A binder for the NERD domain-containing protein from Bacillota faced a chemically mixed site. Exposed methionine, phenylalanine and leucine side chains offered nonpolar surface to bury, but they lay among carboxylates, a lysine and small polar residues, which are costly to strip of water unless given a partner.

The target sequence was: MIGQCYCQHIDPAEWHEKEQTWEEPRFFYRVPTRLAMHNPLTYNEDISFAMMEAKSKGYFIKPDAIILLKSGLFRGEILIETKQPEGEKNPDCLRLQGSFYTFVSGAPFTRMGEVMDGILRHLKKKGRTVRDVYLRLITCPLCTGYKGYNTIIMAHLK

The starting design, an 83-residue minibinder, was: NVEKEARVRMRREGRLLEVRLVRVRNPAGRLFIVIVINMKNGDKWVEVPAIYFKDDEEGIRRFLRRLGVSEEQIDDLIREIKQ

In silico complex, binder last:
Amino acid sequence: MIGQCYCQHIDPAEWHEKEQTWEEPRFFYRVPTRLAMHNPLTYNEDISFAMMEAKSKGYFIKPDAIILLKSGLFRGEILIETKQPEGEKNPDCLRLQGSFYTFVSGAPFTRMGEVMDGILRHLKKKGRTVRDVYLRLITCPLCTGYKGYNTIIMAHLK
Amino acid sequence: NVEKEARVRMRREGRLLEVRLVRVRNPAGRLFIVIVINMKNGDKWVEVPAIYFKDDEEGIRRFLRRLGVSEEQIDDLIREIKQ
Repeated sequence: MIGQCYCQHIDPAEWHEKEQTWEEPRFFYRVPTRLAMHNPLTYNEDISFAMMEAKSKGYFIKPDAIILLKSGLFRGEILIETKQPEGEKNPDCLRLQGSFYTFVSGAPFTRMGEVMDGILRHLKKKGRTVRDVYLRLITCPLCTGYKGYNTIIMAHLK
Repeated sequence: NVEKEARVRMRREGRLLEVRLVRVRNPAGRLFIVIVINMKNGDKWVEVPAIYFKDDEEGIRRFLRRLGVSEEQIDDLIREIKQ
């Protein structure tokens, strides 16, 4: 018996090469993480601590919360979706809204840069400007070997 | 299947935690150590999503140390889960 995993039910046809619009803002508790893109255990550790921190600070995390990784060269951020936080000054909270190009990937993290580059070239040809790129984690490390995909790449559009 | 379990209770930042190590094998027979944390928030226990380690004692020790488990307790947990 395995404990709780963060695999999410997603219909790939609704997310692959699609544009999504978040009409209402969505809120995320964010925690910095060091990028070892090829070490899923590092992501799991950081997610676990981020969850404990958010819950300890009184953030409400939905059962179907989205978990994102904001990628970068040497540093990134774990983003855990919460309900809108109370109060005005929440330096650990990020607000996301607007349009995203979404792409379902089964590529391992070692090849994620190639996939992201292709997506960025595609969007540039279409005259779209990308603000940031996020990886939405949908398949946990235990399940990735037989489910066939493990992330949704989400390019935040201007 | 669960082959073995070890647990400890501790305080972290004023909250009571129950930390469980669970040894399991996936369908391919590969060994994992799963760490499940329950955190007491007020009168309720809240489960933190499990974290999985594949044959990585150093990673397990690093995580438990980061969590604030004492070195003595870490040694005991590792010894128990490896029996």

All structures and changes in binding were computed, not measured. Each mutant was built on and compared with the baseline, the best design up to that point.

Given V46->L + F53->Y, binding to the target was predicted to rise. Both swaps lay on binder strand 4. The leucine rested against target K55 as the valine had, while the tyrosine kept the ring's contact with target E45 and added a hydrogen bond to it. Pairing a hydroxyl with that carboxylate may have helped, although neither swap was tested alone and the backbone hydrogen bond from binder E47 to target K55 was lost. This mutant became the baseline.

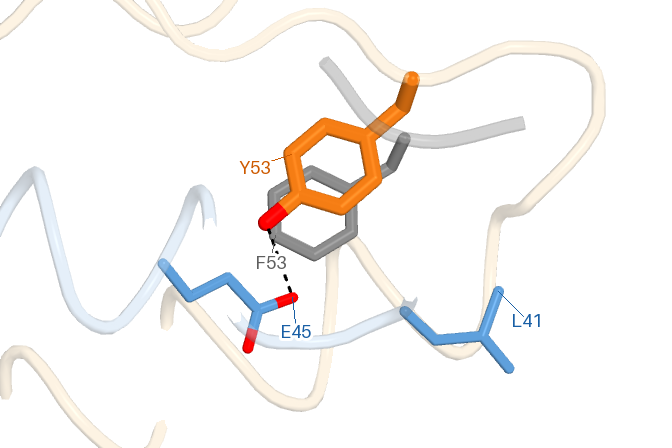
The F53->Y swap is shown with target L41 and E45, with the old side chain in gray, the new one in orange and target residues in blue. Here and below, any dashes link polar atoms that lie close in one sampled model; the discussion ignores those that don't recur across predictions.

Introducing P49->Q + Q73->V raised the predicted affinity greatly. On strand 4, the proline had leaned on target M51, whereas the glutamine formed a backbone hydrogen bond to target S48. Proline lacks an amide hydrogen and restricts the backbone, so its removal plausibly let the strand settle against the target. Binder E47 also regained its bond to target K55, and binder I51 reached target Y6 and P141. Position 73, on helix 2, made no lasting contact in either form, though an indirect contribution could not be excluded. Both swaps entered the baseline.

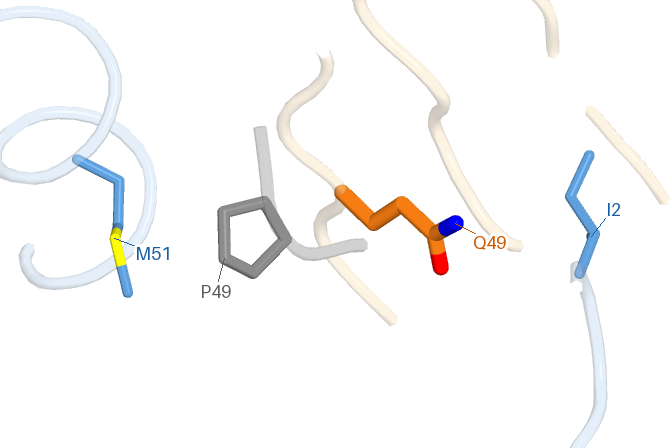
The P49->Q swap is shown with target I2 and M51.

Predicted binding after A50->G + I51->V appeared essentially unchanged. On strand 4, the isoleucine had contacted target Y6, P141 and L142 and made a backbone hydrogen bond to N44; the shorter valine lay against target N44 and E45 instead. Binder position 50 only grazed the target either way. New contacts from binder M39 to target K55 and S56 may have helped offset the losses. The baseline was kept.

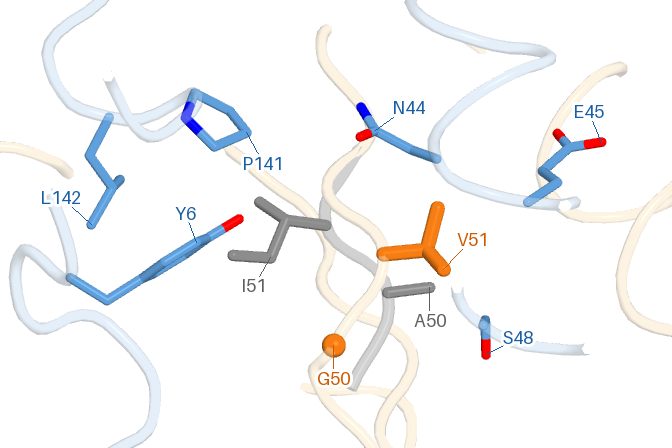
The A50->G + I51->V swaps are shown with target Y6, N44, E45, S48, P141 and L142.

The F32->Y + L46->R mutant's affinity was expected to sink far below the baseline's. Binder F32, on strand 3, had covered target L142, and binder L46 had adjoined target K55. The mutant could not be placed reliably, so its contacts were unknown. Repulsion between the arginine and that lysine was one possible cause, and the swaps were discarded.

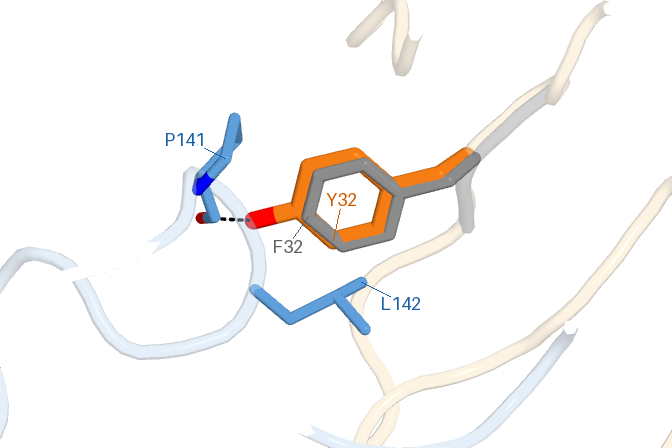
The F32->Y swap is shown with target P141 and L142.

As a result of L46->Y + V48->L, computed affinity decreased sharply. The tyrosine still met target K55, but the leucine touched target M51, M52 and K55 where the valine had touched S48, M51 and M52. Binder E47 lost its backbone bond to target K55, suggesting that the added bulk displaced strand 4. Neither swap was retained.

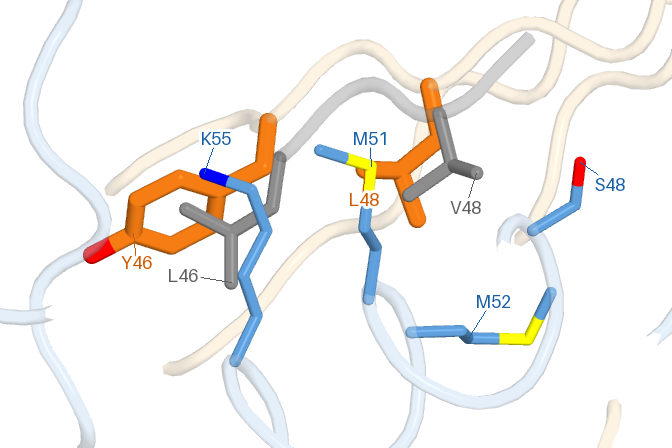
The L46->Y + V48->L swaps are shown with target S48, M51, M52 and K55.

Modelled affinity after R12->V + V22->W stood far below that of the baseline. Binder R12, on strand 1, had brushed target F49, and binder V22, on strand 2, had sat against target I2. Neither replacement held a contact. The binder shifted and its N26 lost a hydrogen bond to the backbone of target L142, perhaps because the indole did not fit the valine's space. The baseline remained.

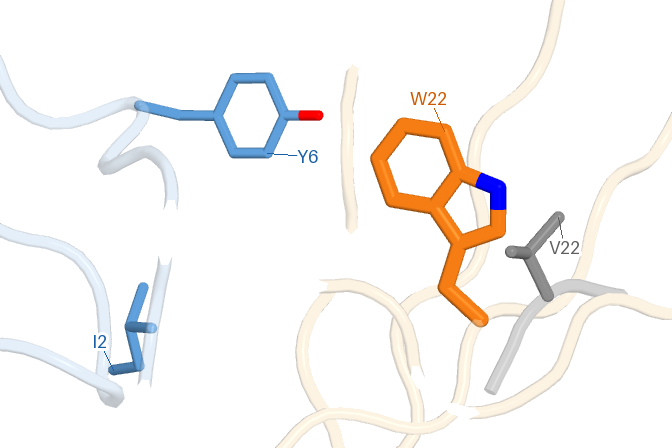
The V22->W swap is shown with target I2 and Y6.

Given Y53->L + R66->L, predicted binding dropped steeply. On helix 1, the arginine had formed salt bridges with target E45 and D46 and lain against F49. The mutant adopted a different pose, with backbone hydrogen bonds from its L66 to target N39 and T110. Binder Y53 had only skimmed target G145 in the baseline, and its replacement found no steady partner, so lost charge pairing seemed the likelier cause. The mutant was set aside.

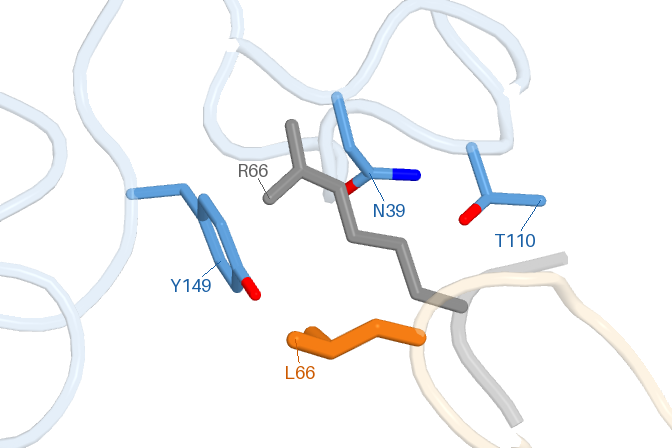
The R66->L swap is shown with target N39, T110 and Y149, with the old binder laid onto the new pose.

Introducing I51->T + F63->W lowered the computed affinity greatly. Threonine preserved the backbone bond to target N44 and the contact with P141, but gave up Y6 and L142. On helix 1, tryptophan kept the phenylalanine's contacts with target E45 and F49 but not S48, and binder R66 lost its salt bridge to target E45. Reduced nonpolar burial and crowding by the larger ring could both have contributed. Neither swap was kept.

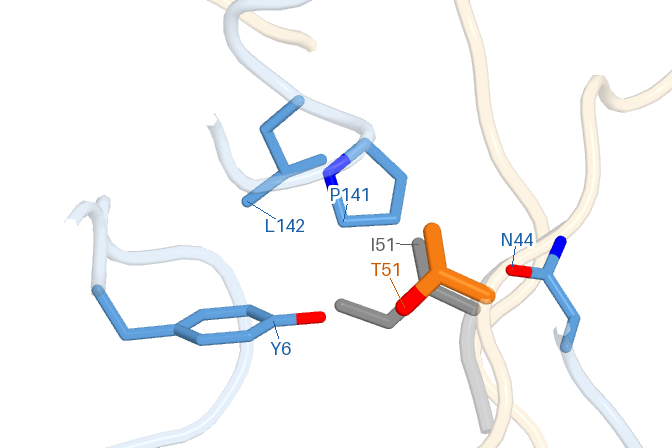
The I51->T swap is shown with target Y6, N44, P141 and L142.

Predicted binding after R12->G + F32->Y appeared much reduced. The tyrosine stayed on target L142 and added a hydrogen bond to its backbone, while the glycine lost only a glancing contact with target F49. Binder R15 exchanged its packing and backbone bond at target S56 for another hydrogen bond to that residue. These contacts did not explain so large a loss, although glycine may have loosened strand 1. The baseline stood.

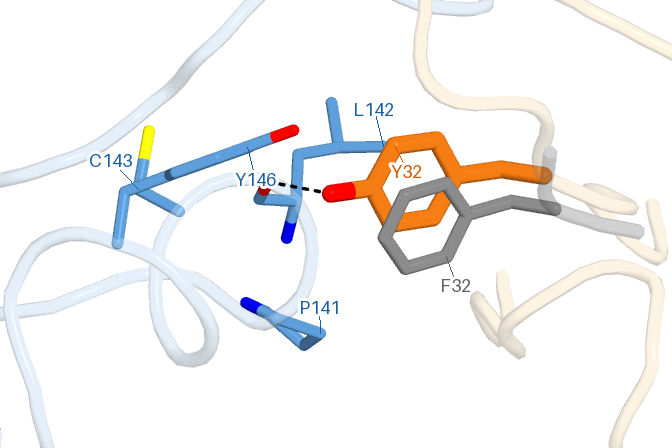
The F32->Y swap is shown with target P141, L142, C143 and Y146.

The N26->F + E47->D mutant's affinity was predicted to fall far below the baseline's. On strand 2, phenylalanine replaced the asparagine's hydrogen bond to the backbone of target L142 with packing against G3 and L142. The aspartate retained the backbone bond to target K55. The pose shifted and binder A28 left target Y146, so the ring seemed a poor substitute for a directional polar anchor. Both swaps were dropped.

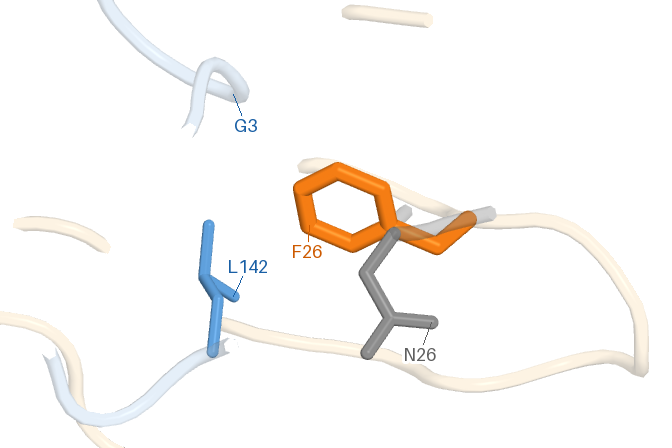
The N26->F swap is shown with target G3 and L142, with the old binder superimposed on the new pose.

As a result of V48->W + R66->N, expected affinity decreased severely, and no dependable binding geometry emerged. Tryptophan was probably too large for the valine's place among target S48, M51 and M52, and neutral asparagine could not reproduce the arginine's salt bridges to target E45 and D46. The two effects were not separable, and the baseline was retained.

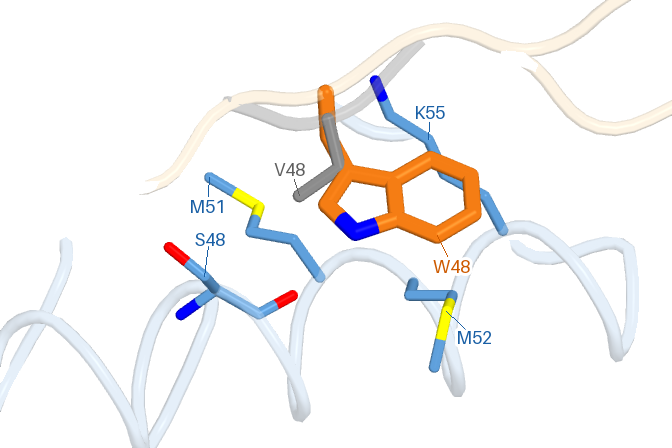
The V48->W swap is shown with target S48, M51, M52 and K55.

Computed affinity after A28->L + L67->F lay far below that of the baseline. Both positions kept their partners: target Y146 for the binder's loop residue 28, and target F49 and M52 for residue 67 on helix 1. However, binder R15 released target S56, and binder V48 parted from target S48, as though the larger side chains had propped the interface open. The mutant was not carried forward.

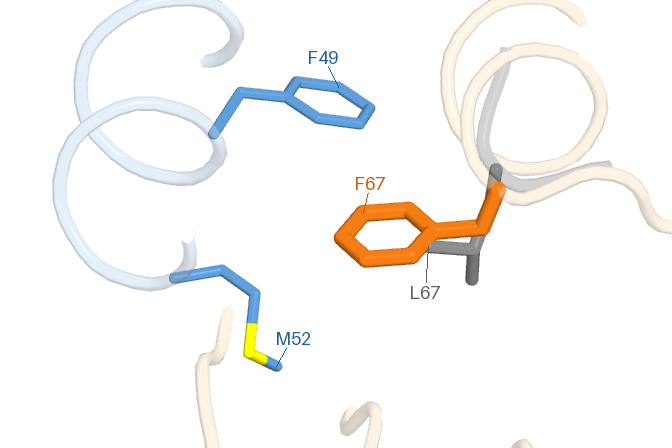
The L67->F swap is shown with target F49 and M52.

Given V48->M + Q49->F, modelled binding dropped markedly. Methionine kept the valine's contact with target M52 and reached K55, also through a backbone hydrogen bond. The new phenylalanine covered target S48, M51 and M52, the valine's former partners, without the glutamine's backbone bond to S48. Binder L46 left target K55 and binder I51 left target Y6, consistent with strand 4 slipping along the site. The swaps were discarded.

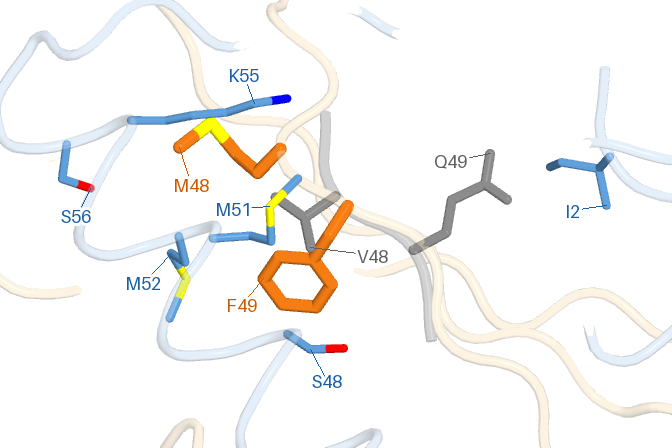
The V48->M + Q49->F swaps are shown with target I2, S48, M51, M52, K55 and S56.

Introducing F32->Y + F63->M lowered the predicted affinity. The tyrosine remained on target L142, and the methionine held target E45 and F49 but missed S48, which also lost its hydrogen bond with binder Q49. A flexible chain may have filled this space less well than a phenyl ring, although the tyrosine's share was unresolved. The baseline was kept.

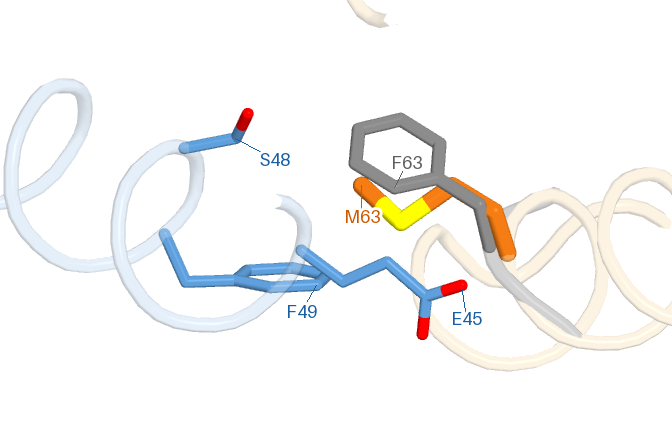
The F63->M swap is shown with target E45, S48 and F49.

Computed binding after N26->E + Y53->N appeared reduced. Glutamate hardly reached target L142 and, unlike asparagine, could not donate a side-chain hydrogen bond to its backbone. Binder R30 bonded to that backbone instead, possibly cushioning the loss, while binder position 53 gave up its faint contact with target G145. Neither swap was adopted.

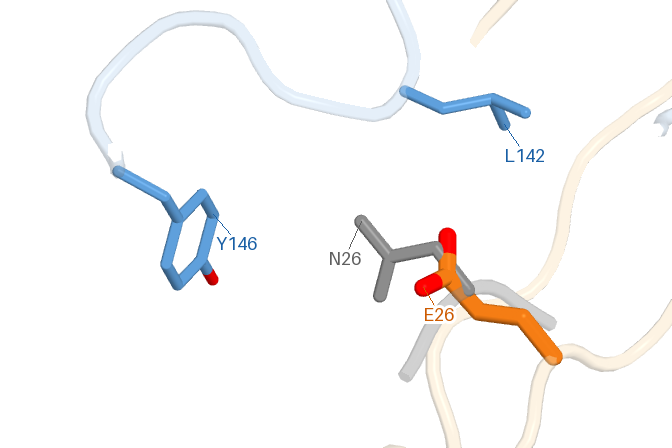
The N26->E swap is shown with target L142 and Y146.

The best design overall carried V46->L + P49->Q + F53->Y + Q73->V and was predicted to bind far better than the start, with a confidently modelled interface. Its sequence was: NVEKEARVRMRREGRLLEVRLVRVRNPAGRLFIVIVINMKNGDKWLEVQAIYYKDDEEGIRRFLRRLGVSEEVIDDLIREIKQ

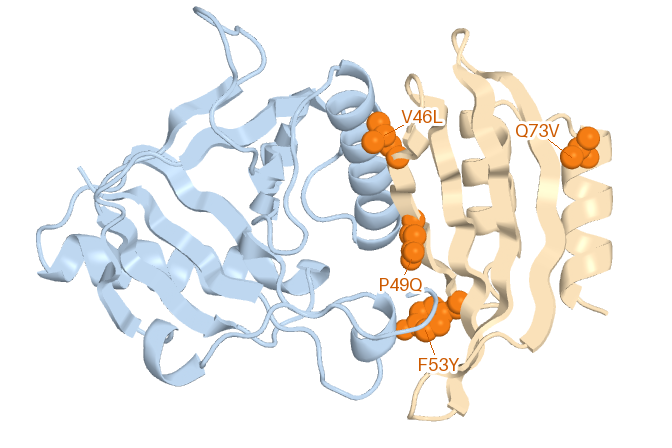
The whole final complex is shown with the target in pale blue, the binder in pale orange and side chains that differ from the start as orange spheres.

Because swaps came in pairs, preferences at single positions remained inferences. The predictions favored a closely seated strand 4 with aliphatic side chains: binder L46 on target K55, a compact V48 on target S48, M51 and M52, and I51 on target Y6, P141 and L142, with valine tolerated at that last binder position. They also favored backbone hydrogen bonds from binder residues 47, 49 and 51, with glutamine rather than proline at 49. Around the strand, binder F63 and L67 covered target F49, binder F32 covered target L142, and binder valines 22, 34 and 36 met target I2. The favored polar partners were binder R62 and R66 at the target's acidic E45 and D46 patch, binder R15 at target S56, and a small donor, binder N26, at the backbone of target L142. The changes to avoid, by these predictions, were extra bulk at binder positions 22, 28, 46, 48, 63 and 67, positive charge beside target K55, and loss of binder N26, R66 or possibly R12.